The target was a RelE/ParE family toxin from a type II toxin-antitoxin system of Massilia.

Target sequence: MKKTPIATRKDGPGETRKRTATQPPENRNAEPIVKKAVKWMGYTKDVMSAFPDEVKQVGGEELFRIQCGLDANDAAPMGDVGPGTYEIVISKAGGWFRIFYVAKFGDAVYVLHAFQKKTNATSKGDIDIGKRRYALAEADSKLAAAGAQKAAPNKTKQ

Starting minibinder sequence: EEEEEEAEELLKEARRLLRRVSKDDDNYDIAYFAREALRQGHSVIEVLEAVIDYLKNRIEEEED

This is the structural model for those sequences.
């Protein structure tokens, strides 16, 4: 067989390096992204902020997916906390981390509790924290809904 | 005026109910809930009513 030179020039000419990007970014014709807000219950945001960077990155990516109406990549039902509760499962930085959330209340993802597991079982203390914050998340969603109803006219047809 | 008096009455009711539940864990979570609801723009009346409703349900579950 004849040798075939693959040294086809990687053609970089003709590229004009744009030295300036002062032009406003082009608006692609993309529909607005409908994304749920994140609502942190208790000190959960502070706790999660203290997690290792790898854990925070994975948790943030999972929460973003959930905010966009997608399923998390690694989450399991956590019905002991309340109906529709899930736990995000993260095994990073030599630890096992969990984030309880519920996304069925209104237009928000309620992050109920974040913690590092020490055993194969979720502790009763963590479940109890979740239950309390589940009830408070439901209360918050009713509060938001009632506020929206009061802002709208509360009259029927005539 | 009337809203201020109504808020004071609701606050007294919320404090009374708080004494009937387990203190440490509920106090922290309720305070955080209330502060965040106020930061989201809900009125003091609305927030206090929500706290009272939560506490009443909590007490009913503990006593039954």
């Amino acid at each position: 067989m004849k040798k075939t030179p693959i040294a086809t020039r990687k053609d970089g000419p003709g590229e004009t390096r744009k030295r300036t990007a002062t032009q406003p970014p082009e608006n692609r014709n993309a529909e607005p992204i409908v994304k749920k807000a994140v609502k942190w219950m208790g000190y959960t945001k502070d706790v999660m902020s203290a997690f290792p960077d790898e854990v925070k990155q994975v948790g943030g990516e999972e929460l973003f997916r959930i905010q966009c109406g997608l399923d998390a990549n690694d989450a399991a039902p956590m019905g002991d906390v309340g109906p529709g509760t899930y736990e995000i499962v993260i095994s990073k930085a030599g630890g096992w981390f969990r984030i309880f959330y519920v996304a069925k209340f209104g237009d928000a993802v309620y992050v109920l509790h974040a913690f590092q597991k020490k055993t194969n079982a979720t502790s009763k203390g963590d479940i109890d924290i979740g239950k309390r914050r589940y009830a408070l998340a439901e209360a918050d969603s009713k509060l938001a809904a009632a506020g929206a109803q009061k802002a709208a006219p509360n009259k029927t047809k005539q | 005026e009337e809203e201020e008096e109504e808020a004071e009455e609701l606050l007294k009711e919320a404090r009374r109910l708080l004494r009937r539940v387990s203190k440490d864990d509920d106090n922290y979570d309720i305070a955080y809930f209330a502060r965040e609801a106020l930061r989201q723009g809900h009125s003091v009346i609305e927030v206090l009513e929500a706290v009272i409703d939560y506490l009443k349900n909590r007490i009913e579950e503990e006593e039954d």

All structures, and all effects of edits on binding, were computed rather than measured.

The first step, binder edits D26I, Y32H and Y54F, was predicted to improve binding. I26 lay against target R132, as the aspartate had. H32 kept the tyrosine's contacts with target M41 and G42 and added a hydrogen bond to the G42 backbone. F54 retained target A135 and L136 and also reached R132. These gains may have outweighed the new proximity of binder R58 to the likewise positive R132. The variant became the incumbent.

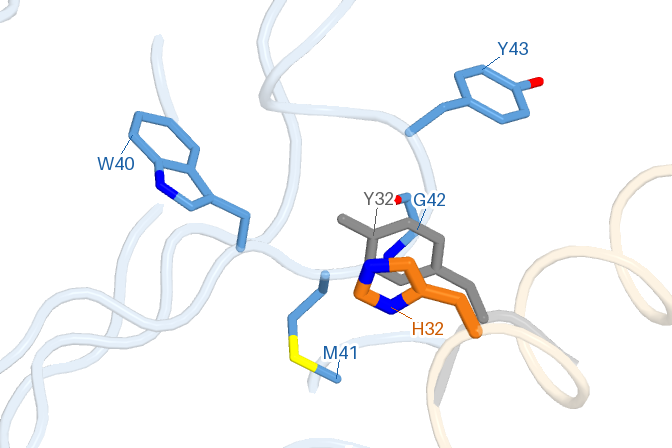
Y32H beside target M41 and G42, with the old side chain gray, the new one orange and target residues blue. Throughout, dashed lines are the polar contacts of just the one model drawn; the text follows the consensus of the predictions, so the two can differ.

F33L, E46L and A50I were together predicted to be strongly deleterious. In the incumbent, F33 on helix 2 rested against target L136, A139, D140 and L143, E46 formed a salt bridge with target K150, and A50 grazed L143. The variant could not be placed reliably, so its contacts were unknown. Leucine may have covered this largely nonpolar patch less fully than the ring.

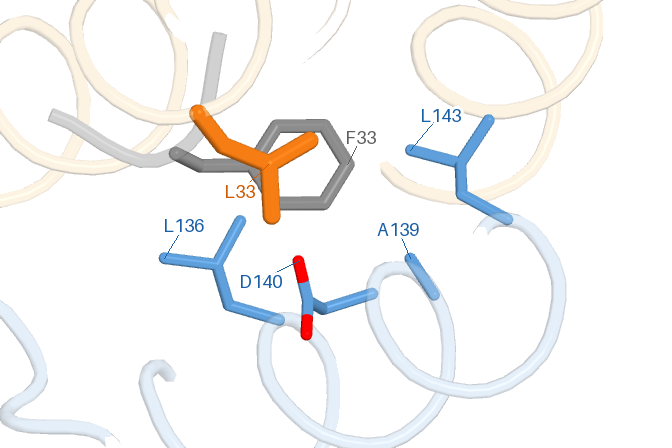
F33L with target L136, A139, D140 and L143.

The calculation strongly disfavored F33L combined with A37P and E46K. No dependable binding mode emerged. Besides removing the ring, the step reversed the charge facing target K150 and put proline, which lacks the amide hydrogen a helix needs, into helix 2 near target L143. Any of these could have contributed.

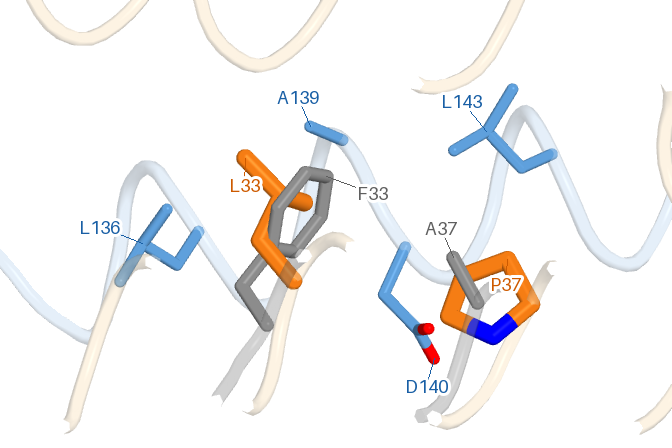
F33L and A37P with target L136, A139, D140 and L143.

K12R, S22G and Q40R were predicted to be beneficial and were carried forward. Binder positions 12 and 22 made no lasting target contact before or after. Q40 had hydrogen-bonded to target K39, whereas R40 lay along that lysine and formed a salt bridge with target D140. The new ion pair plausibly outweighed repulsion from K39, although the edit was not tested alone.

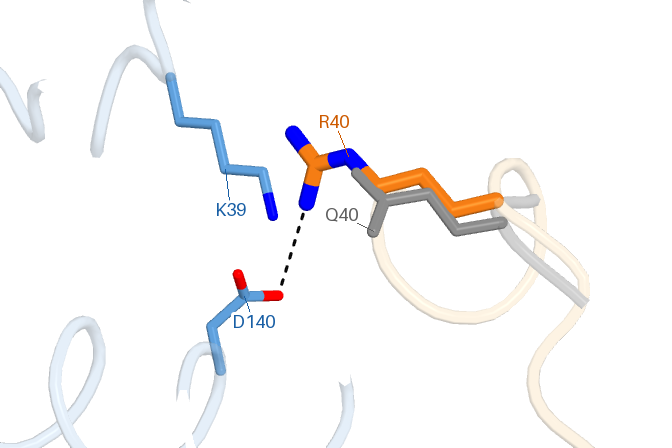
Q40R with target K39 and D140.

The next step, D29S, F33L and H42Y, was predicted to impair binding severely. Binder D29 had formed salt bridges with target R132 and R133, which neutral serine cannot do, and H42 had leaned on target L143. The complex was unresolved, as in both earlier F33L variants, casting suspicion on the shared edit without isolating it.

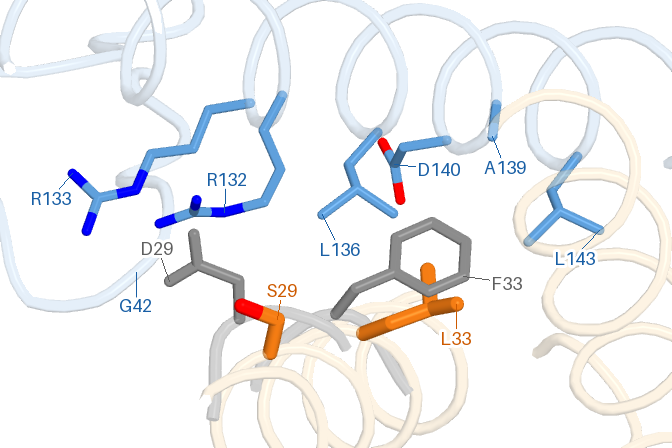
F33L and D29S, overlaid on the earlier pose, with target R132, R133, L136 and L143.

I26A, I30M and F54L were strongly disfavored by the calculation. A26 still met target R132, and M30 engaged target L136 more fully than isoleucine had. L54 kept target A135 and L136 but exchanged R132 for A139. Binder D25 also lost its salt bridge to R132, and H32 its contact with target M41, suggesting that the smaller side chains loosened the fit around the arginine and beyond.

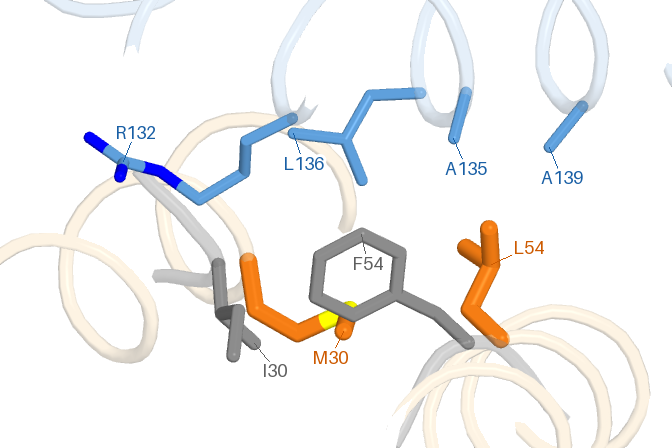
F54L and I30M with target R132, A135, L136 and A139.

Combining D29Q, R40E and H42M was predicted to be highly deleterious. The variant had no trustworthy placement. Glutamine removed the charge paired with target R132 and R133, glutamate set an acid where arginine had paired with target D140, and methionine replaced the ring against target L143. Lost charge complementarity was a likely cause.

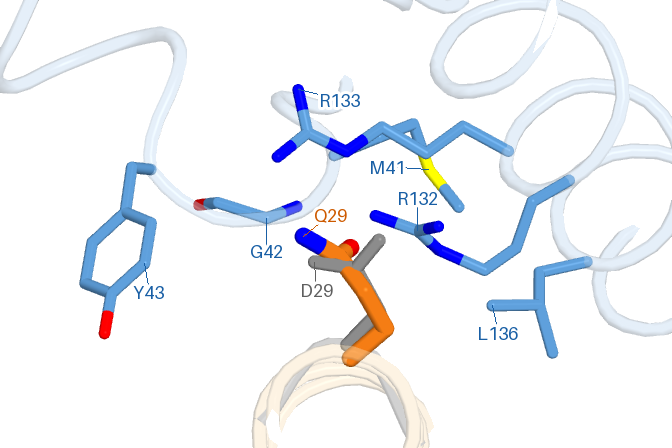
D29Q, overlaid on the earlier pose, with target R132, R133 and L136.

A37G, E46N and A50M were predicted to impair binding. G37 lost alanine's light touch on target L143, while N46 remained peripheral. M50 extended from L143 to target A139 and K142, and binder H42 gained target A144. The added contacts did not explain the outcome, though glycine may have destabilized helix 2.

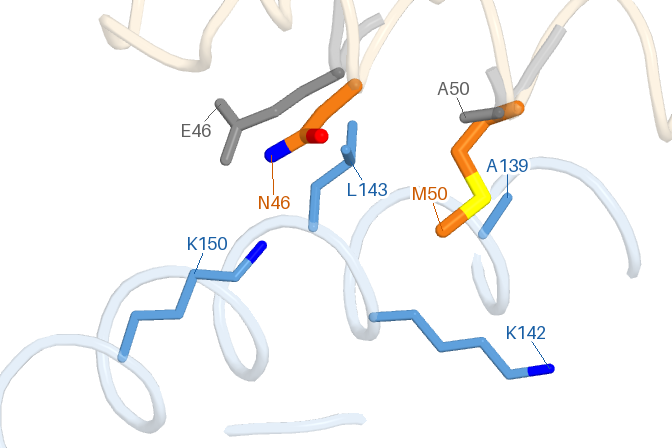
A50M and E46N with target A139, K142, L143 and K150.

For I26Q, I30L and H42M, the predicted effect was strongly deleterious. The original residues had contacted target R132, L136 (lightly) and L143, respectively, and their replacements could not be located with confidence. Loss of nonpolar packing at binder position 26, or of the ring at 42, might have been responsible.

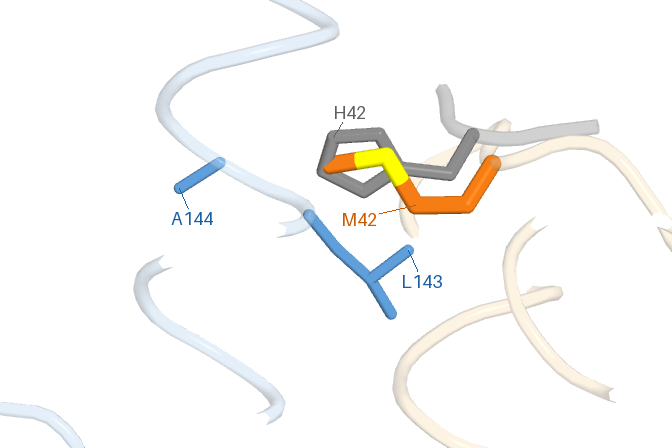
H42M with target L143 and A144.

Y28L, D29S and R40D were heavily disfavored by the calculation. Binder Y28 had covered target G42 and Y43, while D29 and R40 had supplied salt bridges to the target helix bearing R132, R133 and D140. No reliable complex was obtained, perhaps because these pairings were removed and the new aspartate would repel D140.

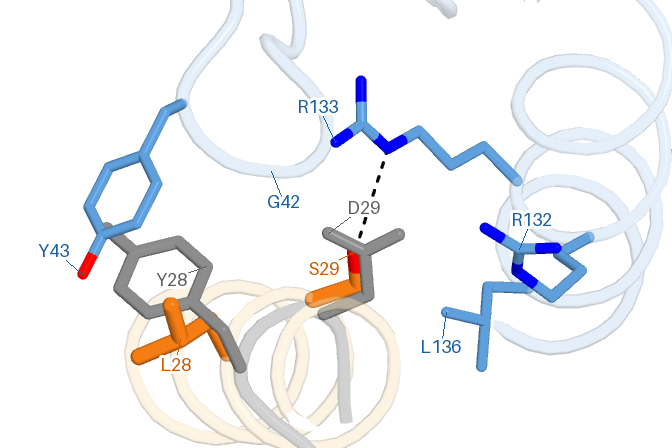
D29S and Y28L with target G42, Y43, R132 and R133.

E1S, H42Y and E46L were predicted to improve binding and entered the incumbent. Histidine had contacted target L143, whereas the longer Y42 spanned L143 and A144 and hydrogen-bonded to target K39. L46 brushed target A146 as well as L143, and position 1 stayed out of the interface. Tyrosine, offering both a ring and a hydroxyl, seemed the likeliest contributor. H42Y and E46L had each appeared earlier beside F33L, which further implicated that edit.

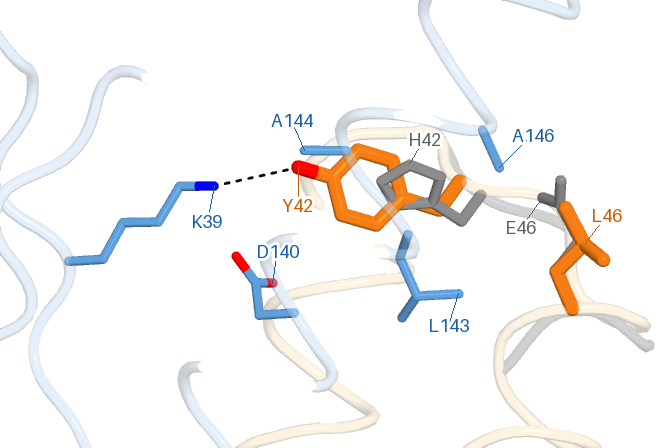
H42Y and E46L with target K39, L143, A144 and A146.

A7I, I30V and V47T were favored by the calculation and retained. Binder position 7 still made no stable contact, and positions 30 and 47 only skimmed target L136 and L143, respectively, as before. The contacts offered no explanation for the gain.

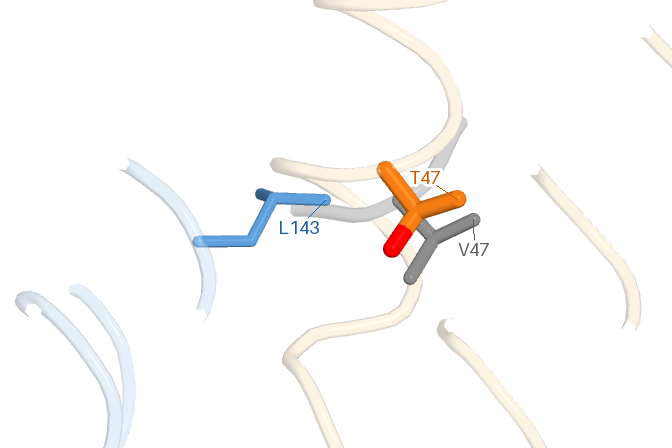
V47T with target L143.

The step introducing A37L, A50F and R58K was predicted to impair binding greatly. A37 and A50 had sat at the fringe of target L143 and A139, respectively, while R58 had no persistent partner. The variant's position was uncertain, but two bulky replacements for alanine may have crowded the target helix.

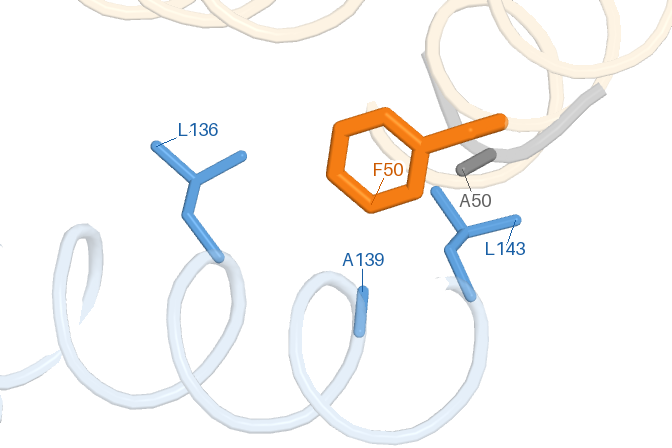
A50F with target L136, A139 and L143.

F33Y, A37V and Y42Q were predicted to be markedly deleterious, and no credible pose remained. Tyrosine would bring a hydroxyl into the mostly nonpolar site around target L136 and A139, valine would add branching near target L143, and glutamine would remove the ring over L143 and A144. Their effects could not be separated.

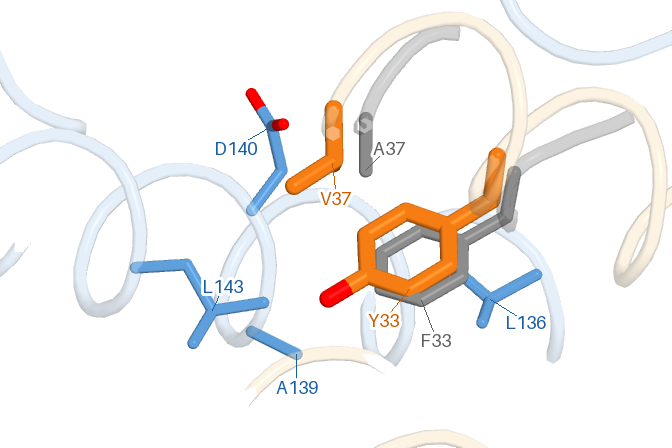
F33Y and A37V with target L136, A139, D140 and L143.

E6R, D25P and R40Q were disfavored by the calculation. Position 6 remained outside the interface. P25 kept only a glancing contact with target R132 in place of a salt bridge, and Q40 hydrogen-bonded to target K39 and D140 without arginine's ion pair. Binder Y28 also lost target G42. Neutral contacts apparently substituted poorly for charged ones.

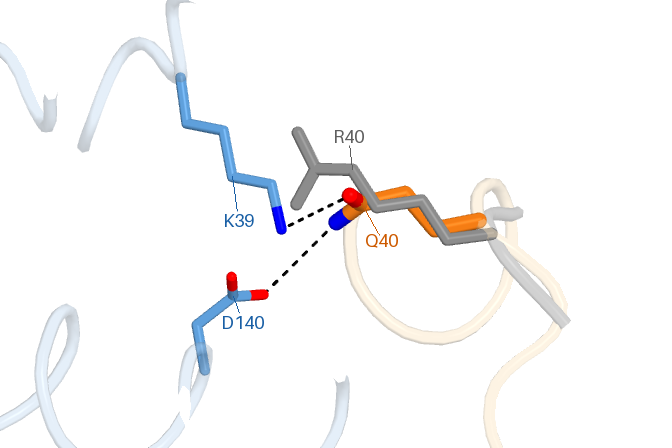
R40Q with target K39 and D140.

With H32S, Y42G and S43Y, binding was predicted to be severely impaired. The binder shifted, and none of the new residues held a target contact. H32's interactions with target M41 and G42 disappeared, as did Y42's with target K39, L143 and A144, and R40 no longer lay along K39. The two lost rings had probably helped to orient the binder, and a tyrosine one position along did not compensate.

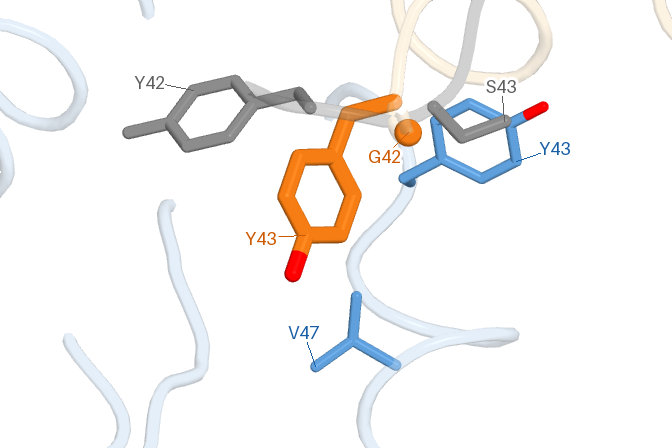
Y42G and S43Y with target Y43 and V47, the old binder overlaid on the new pose.

E6I, R40H and T47S were predicted to be strongly deleterious. H40 scarcely reached target K39 and made no salt bridge with target D140. The pose moved, and binder Y28 lost target G42. Since contacts at positions 6 and 47 were unchanged, the shorter, largely neutral histidine was the most plausible cause.

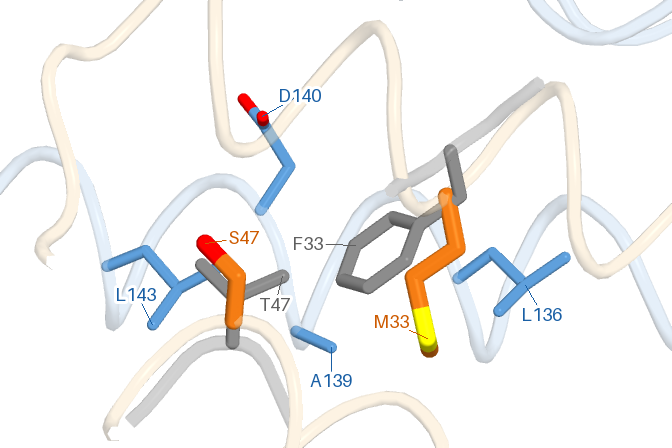
R40H with target K39, D140 and N154.

D25L, F33M and T47S were sharply disfavored by the calculation. The binding mode was left undetermined. Leucine could not preserve the salt bridge to target R132, and flexible methionine may have been a poor substitute for the flat ring between target L136 and L143. T47 had made only marginal contact with L143.

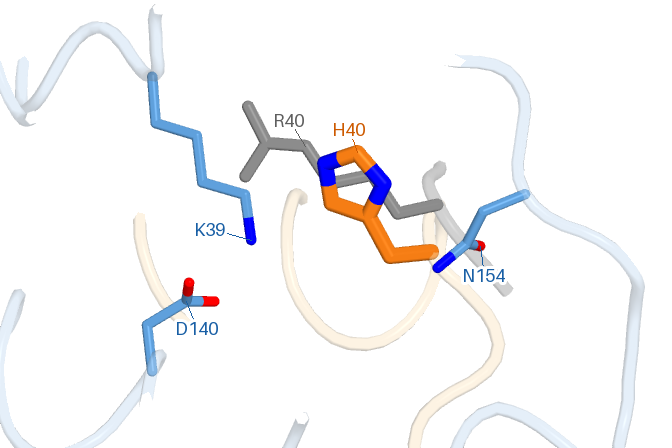
F33M and T47S, overlaid on the earlier pose, with target L136, A139, D140 and L143.

V30L, A37V and F54Y were predicted to impair binding greatly, and gave no reliable complex. V30 and A37 had lightly touched target L136 and L143, respectively, and F54 had lain against target R132, A135 and L136. Because the starting design had accommodated Y54, crowding at positions 30 and 37 was a reasonable, though unproven, explanation.

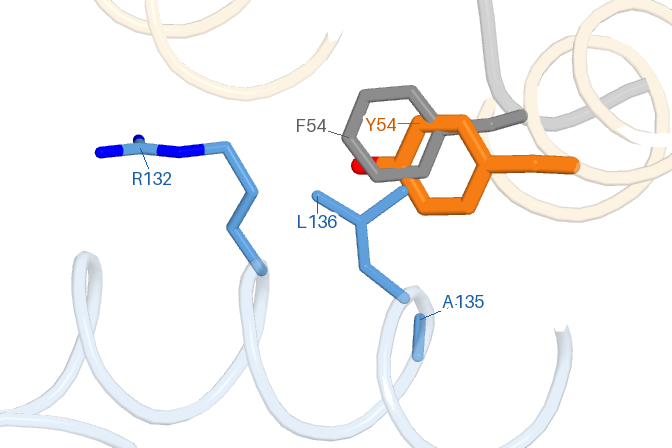
F54Y with target R132, A135 and L136.

The best design overall was therefore the incumbent established by A7I, I30V and V47T, which also carried E1S, K12R, S22G, D26I, Y32H, Q40R, H42Y, E46L and Y54F. It was predicted to bind far better than the starting design, through a confidently modelled interface.

Final sequence: SEEEEEIEELLREARRLLRRVGKDDINYDVAHFAREALRRGYSVILTLEAVIDFLKNRIEEEED

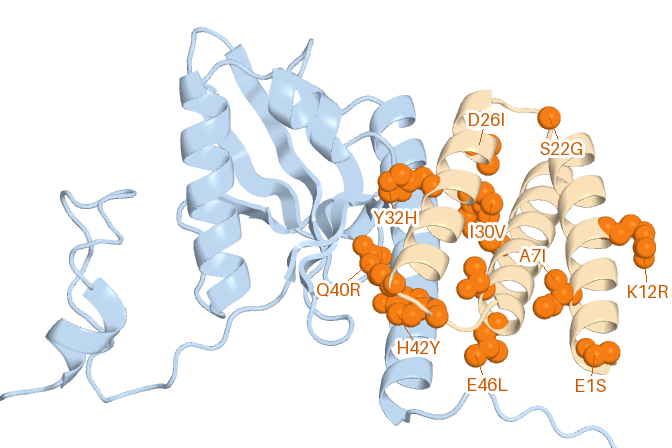
The final complex, with the target pale blue, the binder pale orange and side chains differing from the start as orange spheres.

Taken together, the predictions favored aromatic packing along the target helix from R132 to A144, flanked by complementary charges. Binder F33 covered target L136, A139, D140 and L143, while F54 and nonpolar I26 lay against target R132. Acids were preferred at binder positions 25 and 29, opposite target R132 and R133, and arginine at 40, opposite D140. Rings able to hydrogen-bond suited binder positions 32 and 42, histidine for the target G42 backbone and tyrosine for target K39, with binder Y28 resting on target G42 and Y43.

The calculation disfavored variants that replaced F33, removed those charges, stripped the rings from positions 32 and 42, or exchanged the alanines at 37 and 50 for bulky or helix-weakening residues. Because every step combined edits, these preferences remained inferences about individual positions.